The target is the Death on curing protein (Doc toxin) from Methylovulum miyakonense.

Target sequence: MVNKIYLAQIYFTDLSAYKIRPILVIKELDNDCICLQLTSQYRDNRIKLTNDDLIDGILKTDSLIIVPKNFTLHKTVLKRYIGEIKREKAVDIYKNFCKEIGCNK

Starting minibinder sequence: GRKEFETASEVEEEALELFQSGRYDSRENVDEIRRLFRLFVAFLKRERRRGEISSDEAEDAVKSFSYLVDDATERYARRQ

Predicted starting complex, target first:
Amino acid sequence: MVNKIYLAQIYFTDLSAYKIRPILVIKELDNDCICLQLTSQYRDNRIKLTNDDLIDGILKTDSLIIVPKNFTLHKTVLKRYIGEIKREKAVDIYKNFCKEIGCNK
Amino acid sequence: GRKEFETASEVEEEALELFQSGRYDSRENVDEIRRLFRLFVAFLKRERRRGEISSDEAEDAVKSFSYLVDDATERYARRQ
């Protein structure tokens, strides 16, 4: 499931309701996964993702990856597979995520 | 019958239940998910007017829901 994109249920921070958003899985845990959210909304610090970055599947909307905001999600909230990113794109995303969270190596 | 909804989130939850039921490949389920999508957009517009959701979040919500609509439509077409 790592480097794959799914529609997932994400809860609002106040836990009052959930929303469905595309997410990229960056790390698999036992029953959970660490994910980054996709958005169609451009910002300078967001990472553009195009269909040329996929080895499988299709992005139907303009897509950017939000960093460093992330989610730890239970695997059961991953509801629909969308696609899988190329390894070189994944490495680029991981480097940007680490930079944004202030990795001290 | 028709269910009563108060929020866009409730409409989206119903659509997800329909999608997960495994019946999204029928004409009736495609028609129902399209109806729920129209309702979802209407609730989002109201919630946006009330300041309950930003325009950016509303746009992402619509685009995310459309993956479900497209998937149901495509699965139905493949079975024909």

All structures and changes in binding described here were computed, and none was measured in the lab.

## Candidate 1

Following Q20E, A61D and F65L, the binder was predicted to bind about as tightly as the reference (the best design so far, here the starting one). Binder E20 added a salt bridge to its contact with target K79, D61 paired with target K19 and R21, and L65 only grazed target I20. Binder S9, F19 and D56 lost contacts with target Y18, R80 and R43, respectively, which may have offset the new charge pairs. The reference stayed.

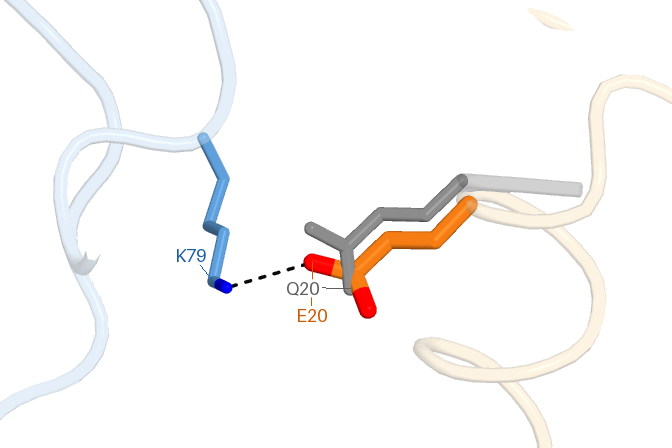
Q20E beside target K79, with the old side chain in gray, the new one in orange and the target in blue. Only one of the repeated predictions is pictured each time, with dashes for its possible hydrogen bonds; only those that persist from model to model count as bonds in the text.

## Candidate 2

Judged against the reference, the E12N, S64L and Y67I variant had a far looser predicted hold and could not be placed reliably. Binder E12 had rested on target I20, and S64 had hydrogen-bonded to that residue's backbone. Binder Y67 had lain against target L7, K60 and I82 and hydrogen-bonded to the K60 backbone. Isoleucine lacks tyrosine's reach and hydroxyl, and leucine may have crowded position 64.

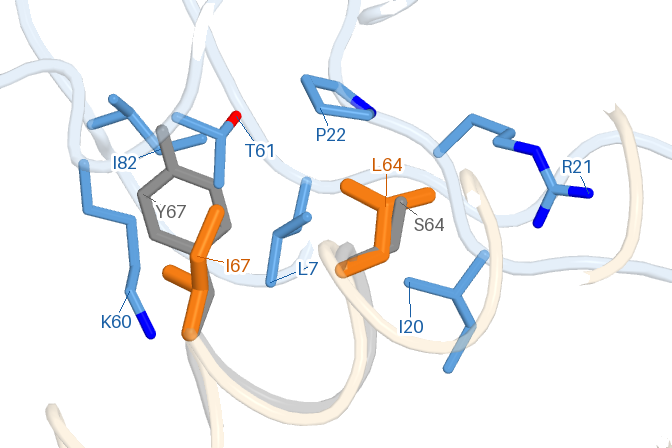
Y67I and S64L laid onto the reference pose, near target L7, I20, K60 and I82.

## Candidate 3

With E12D, L16A and K63H, the binder was computed to bind far less strongly than the reference, and its position was uncertain. Binder L16 had nestled among target Q9, I20 and K79, where alanine would probably leave a gap. Binder E12's contact with target I20 and K63's with target S40 and T61 were also at stake, so no single cause could be assigned.

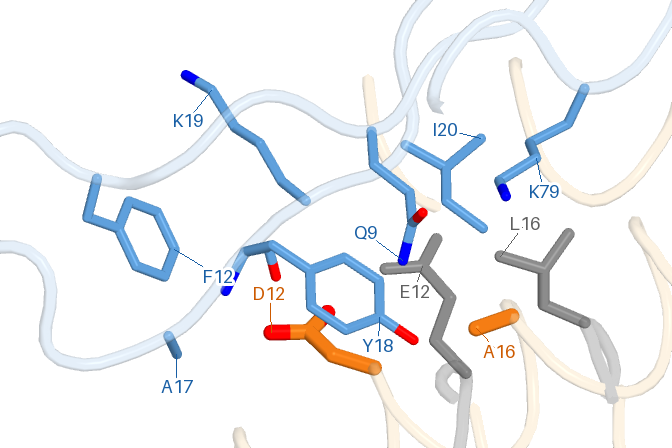
L16A and E12D laid onto the reference pose, near target Q9, Y18, I20 and K79.

## Candidate 4

For S66R, L68A and D71Q, predicted affinity fell far below the reference's, with no dependable binding mode. Binder S66 had made no steady contact, but L68 had covered target L7 and D71 had formed a salt bridge with target R80. Shrinking a nonpolar contact, removing an acid and adding a positive charge plausibly all suited this lysine- and arginine-rich surface poorly.

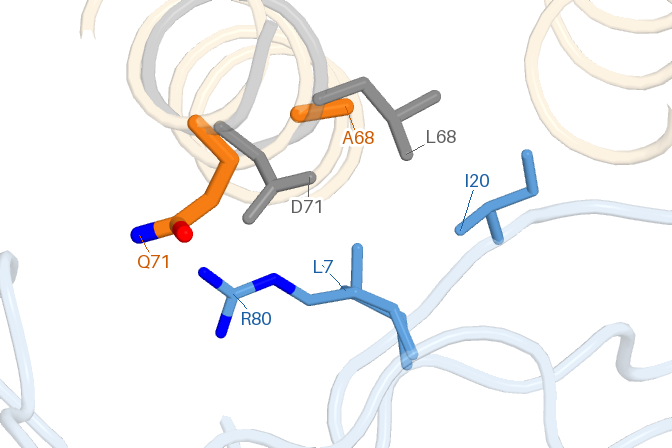
D71Q and L68A laid onto the reference pose, near target L7, I20 and R80.

## Candidate 5

The binder was altered by F19Y, K63P and S66G, and its modelled grip loosened. Binder P63 still touched target T61 but lost the lysine's hydrogen bond and packing with target S40. Binder Y19 only skimmed target K79 and R80, and G66 brushed target K60. Proline and glycine both tend to destabilize helices, so the binder's third helix may have suffered.

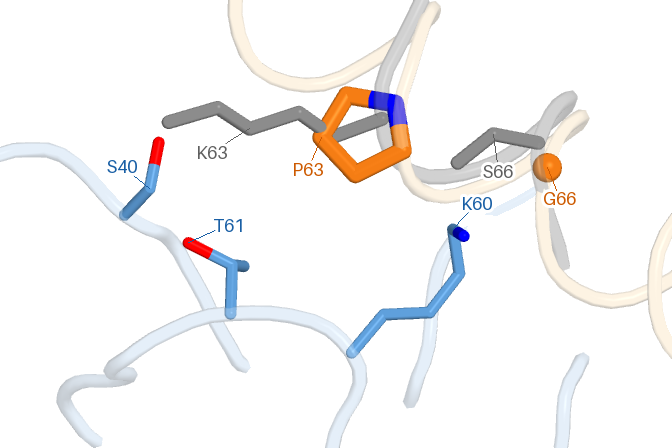
K63P and S66G beside target S40, K60 and T61.

## Candidate 6

Carrying S9D, E12A and E57Q, the binder was predicted to bind far worse than the reference. Binder D9 kept the hydrogen bond to the target Y18 backbone, and A12 still met target I20. Binder Q57, however, lost the glutamate's salt bridges with target K19 and R21. The pose shifted, costing binder E13 its contact with target Y18 and D56 its salt bridge with target R43. Leaving K19 and R21 without an acidic partner was a plausible cause.

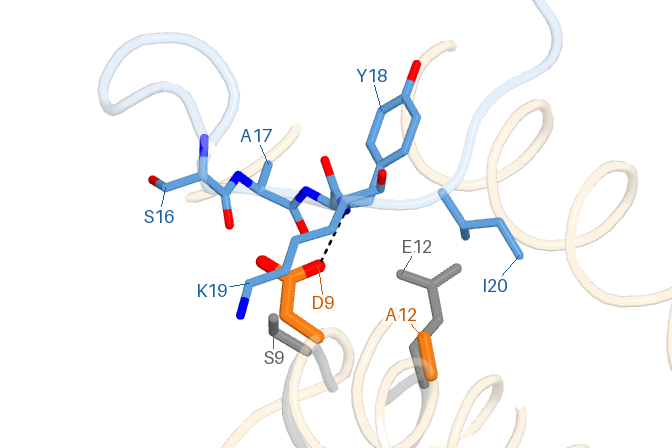
S9D and E12A beside target Y18, K19 and I20.

## Candidate 7

After E57D, D60F and L68K, the binder was expected to bind far less tightly, and no trustworthy pose emerged. Binder D60 had hydrogen-bonded to target T39 and S40, including the S40 backbone, which a phenylalanine side chain cannot do. The other mutations shortened the acid facing target K19 and R21 and put a charge where leucine had met nonpolar target L7.

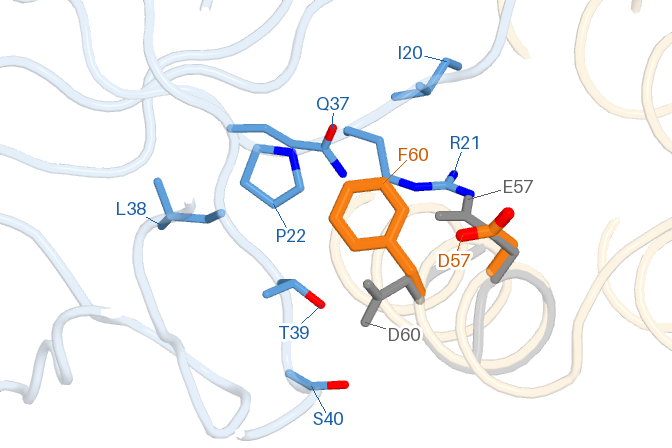
D60F and E57D laid onto the reference pose, near target R21, T39 and S40.

## Candidate 8

The E57W, S66Q and D71Y variant had a far weaker computed hold than the reference and no reliable placement. Binder S66 had been clear of the target, but E57 had paired with target K19 and R21, and D71 with target R80. Replacing both acids with bulky aromatics probably sacrificed charge complementarity at separate ends of the site.

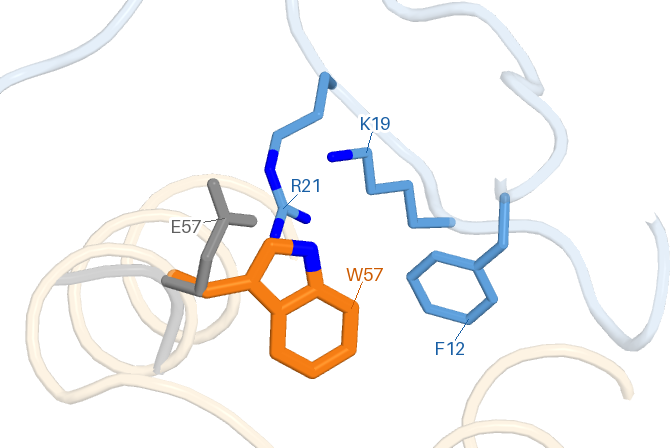
E57W laid onto the reference pose, near target F12, K19 and R21.

## Candidate 9

With E12T, A61D and K63I, the binder was predicted to bind more strongly than the reference. Binder T12 touched target Y18 as well as I20. D61 formed salt bridges with target K19 and R21, where alanine had only grazed R21. I63 gave up target S40 but kept T61, and removed a positive charge near a basic surface.

Elsewhere, binder L16 traded target I20 for Y18, S64 settled against target I20, and S66 reached target K60. Binder D56 and E57 lost salt bridges with target R43 and K19, respectively. A61D had brought no net gain in candidate 1, so it could not be credited alone. All three mutations were carried into the new reference.

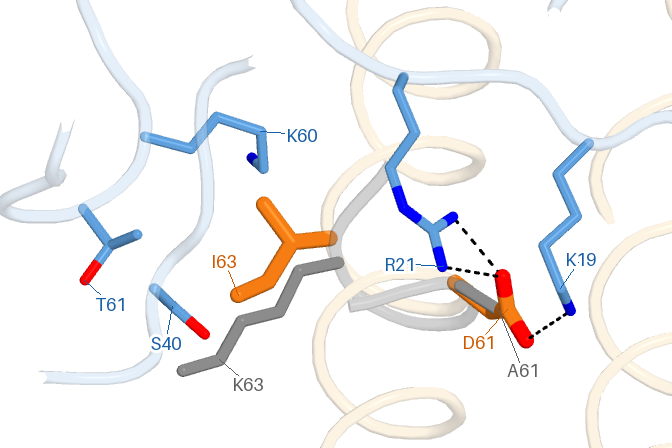
K63I and A61D beside target K19, R21, S40 and T61.

## Candidate 10

For I53L, F65D and Y67I, predicted affinity dropped far below the new reference's, and the binder's position was unresolved. Binder I53 and F65 had only brushed target K19 and I20, whereas Y67 had spanned target L7, K60, R80 and I82. As in candidate 2, losing the tyrosine was a likely cause, though an acid replacing F65 might also have disturbed the binder's fold.

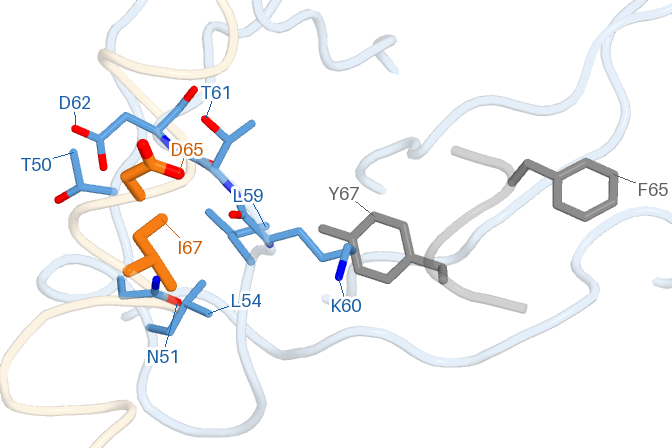
Y67I and F65D laid onto the reference pose, near target L59, K60 and T61.

## Candidate 11

The mutations E13L, D60H and D61T greatly loosened the modelled grip, leaving no credible pose. Binder E13 had contacted target Y18, D60 had hydrogen-bonded to target T39 and S40, and D61 had paired with target K19 and R21. Removing neighbouring aspartates probably undid this polar patch.

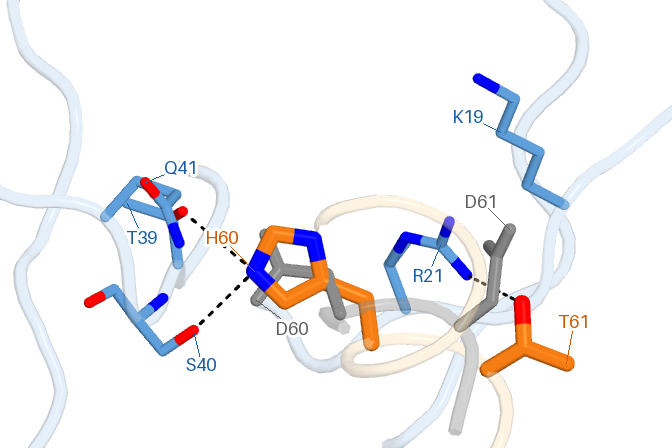
D60H and D61T beside target K19, R21, T39 and S40.

## Candidate 12

Carrying F19Y, E59H and T73L, the binder was predicted to bind better than the reference. Binder Y19 lay against target R80 as phenylalanine had, H59 lost the glutamate's hydrogen bond to target Q41, and L73 stayed clear of the target. The added contacts were elsewhere: binder Y67 reached target P22, and L68 reached target I20. The third helix may have seated better, but the mutated residues' own contacts did not explain the gain. This became the reference, with all three mutations retained.

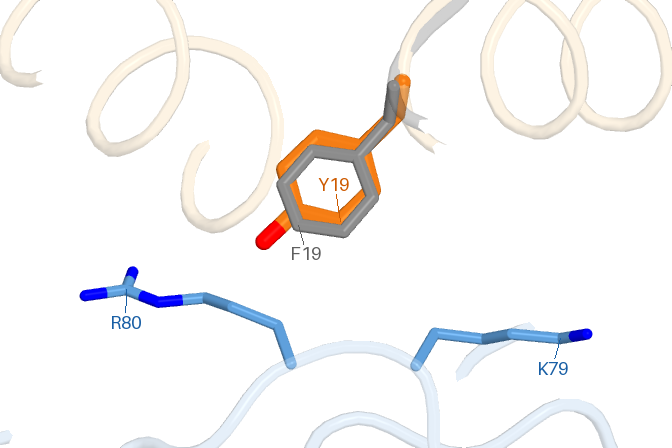
F19Y beside target K79 and R80.

## Candidate 13

Following Q20E, D56G and S64A, predicted binding was about as tight as the reference's. Binder E20 again paired with target K79, and Y19 gained a hydrogen bond to the K79 backbone. Binder G56 largely left target Q41, while A64 kept its packing on target I20 without the serine's hydrogen bond. Binder Y67 lost target P22 and a hydrogen bond with R80. Gains and losses apparently balanced, and the mutations were not kept.

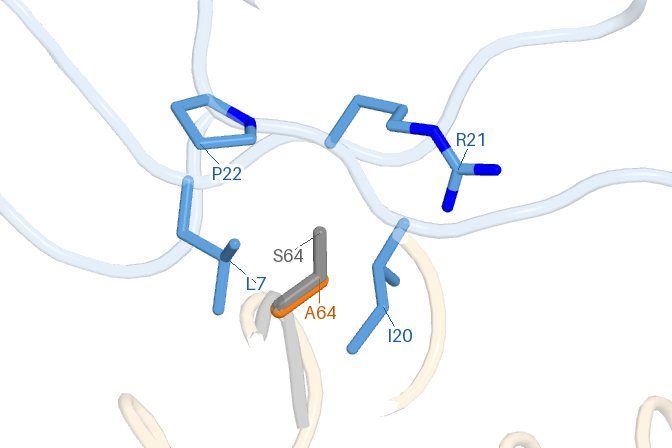
S64A among target L7, I20, R21 and P22.

## Candidate 14

Against the reference, the E6S, D56G and S64A variant's computed hold was neither firmer nor looser. Binder position 6 remained off the interface, G56 grazed target Q41, and A64 still met target I20. Binder E13 lost a hydrogen bond to target Y18, and Y67 lost target P22. With no new salt bridge to compensate, this suggested that the D56 side chain and S64 hydroxyl were dispensable. The reference stood.

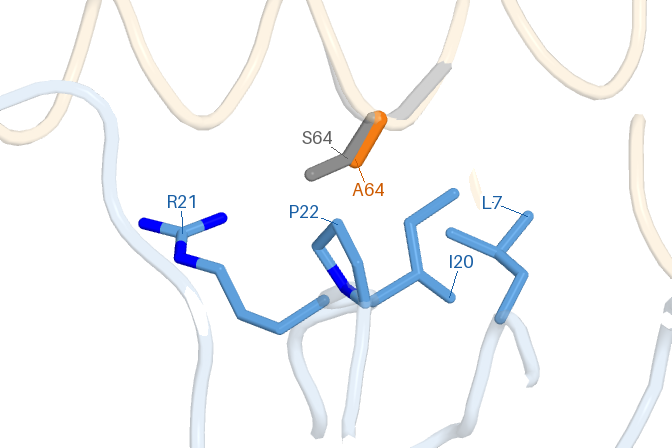
S64A beside target I20, with L7, R21 and P22 also drawn.

## Candidate 15

With Y19F, D56E and D71E, the binder was predicted to bind less strongly than the reference. Binder F19 stayed against target R80, E56 stayed against target Q41, and E71 gained a salt bridge with R80. These contacts did not account for the decline.

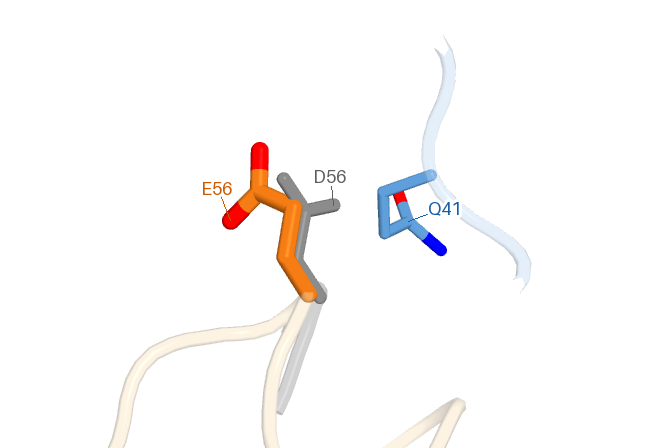
D56E beside target Q41.

## Candidate 16

For E57D, S64D and D70P, computed affinity decreased relative to the reference. Binder position 57, by now only marginally in contact, left the target. D64 paired with target R21 and touched P22 but abandoned I20. P70 lost the aspartate's salt bridge with target K60 and may have distorted the helix. Although binder Y19 gained a hydrogen bond to target R80, Y67 and D71 lost their packing on target P22 and R80, respectively.

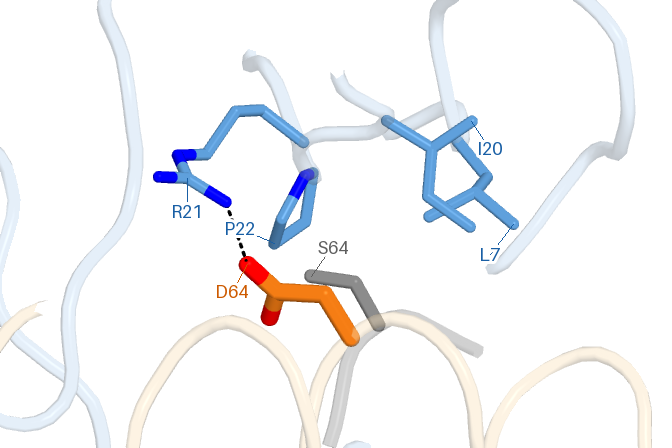
S64D among target L7, I20, R21 and P22.

## Candidate 17

The binder was altered by Y19M, D56A and F65Y, and its predicted grip loosened greatly. Binder M19 lost the ring's contact with target R80, while A56 still touched target Q41 and Y65 still only skimmed target I20. Binder E74 gained a salt bridge with R80, but Y67 lost its hydrogen bond there. The loss of an aromatic face against the arginine was a plausible cause, though not an isolated one.

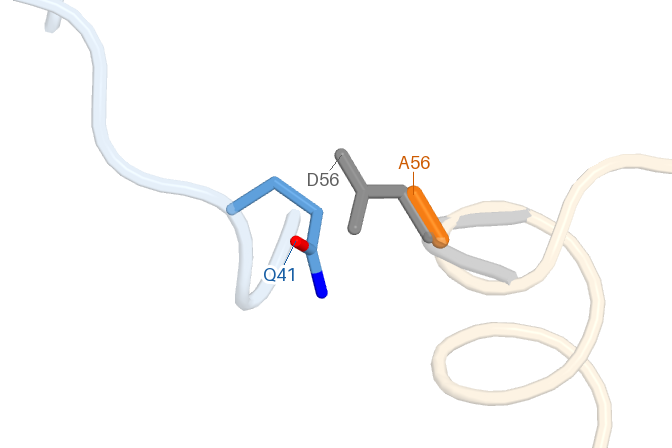
D56A beside target Q41.

## Candidate 18

Carrying I53M, D56E and L68M, the binder was expected to bind worse than the reference. Binder M53 remained barely in reach of target K19, and E56 gained a salt bridge with target R43. Binder M68 kept target I20 but lost L7, and Y67 lost target P22 and its hydrogen bond with R80. Branched leucine may have filled this nonpolar patch better than methionine.

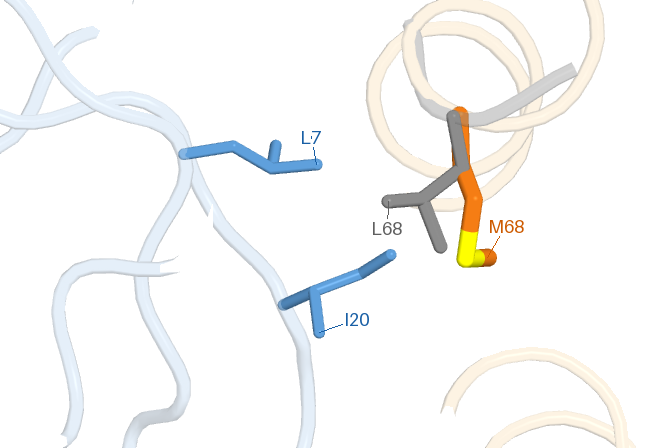
L68M beside target L7 and I20.

## Candidate 19

After D56G, Y67A and D70N, the binder was predicted to bind far less tightly than the reference. Binder G56 again grazed target Q41. A67 retained only a faint touch on target L7 from the tyrosine's broad footprint, and N70 lost the salt bridge with target K60. Binder Y19, S66 and L68 also lost contacts, and R75 came close to the like-charged target R80. Since D56G had been tolerated earlier, Y67A and D70N were the likelier causes.

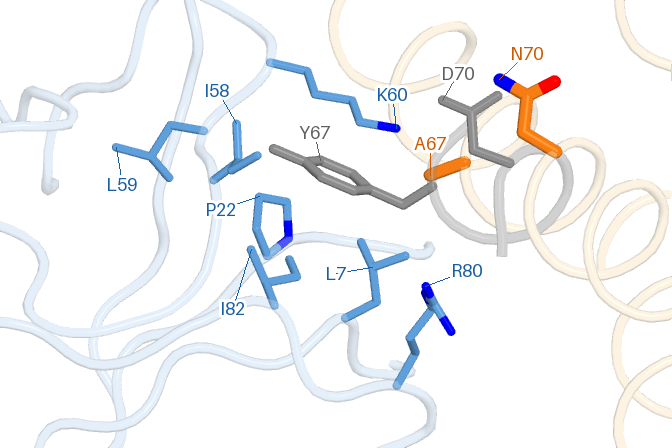
Y67A and D70N near target L7, P22, K60, R80 and I82.

## The resulting design

Candidate 12 was the best overall, with a confidently modelled interface and better predicted binding than the start. It carried E12T, F19Y, E59H, A61D, K63I and T73L.

Final sequence: GRKEFETASEVTEEALELYQSGRYDSRENVDEIRRLFRLFVAFLKRERRRGEISSDEAHDDVISFSYLVDDALERYARRQ

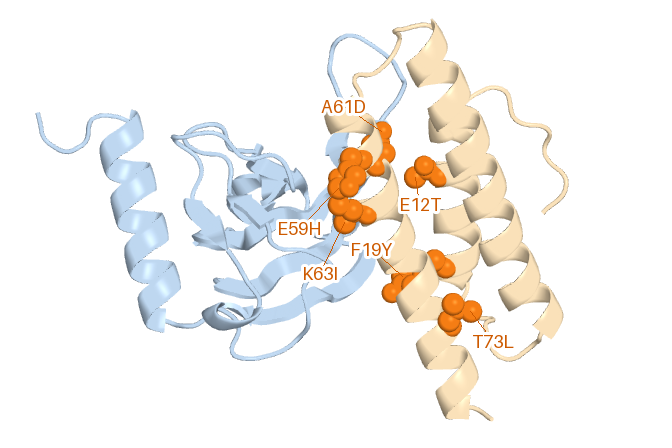
The final complex, with the target in pale blue, the binder in pale orange and side chains that differ from the start as orange spheres.

## What the predictions favored

Mutations always came in groups, so these preferences were inferred. The predictions favored tyrosine at binder position 67, spanning target L7, P22, K60 and I82, with leucine at 68 over target L7 and I20 and a small serine or alanine at 64. On the first helix, they favored leucine at 16 against target Q9, Y18, I20 and K79, and an aromatic ring at 19 against target R80. Threonine at 12 and isoleucine at 63 belonged to an improving combination.

Around that core, the predictions favored acids: binder D60 hydrogen-bonding to target T39 and S40, D61 alongside E57 facing target K19 and R21, D70 at target K60, and D71 at target R80. Extra salt bridges from positions 20, 56 or 64 came with no net gain. Position 56 tolerated glycine, although both candidates with glutamate there fared worse. The changes to avoid were replacing Y67, L68 or D60, shrinking L16, neutralizing the interface acids at 57, 61, 70 or 71, and putting proline in the third helix.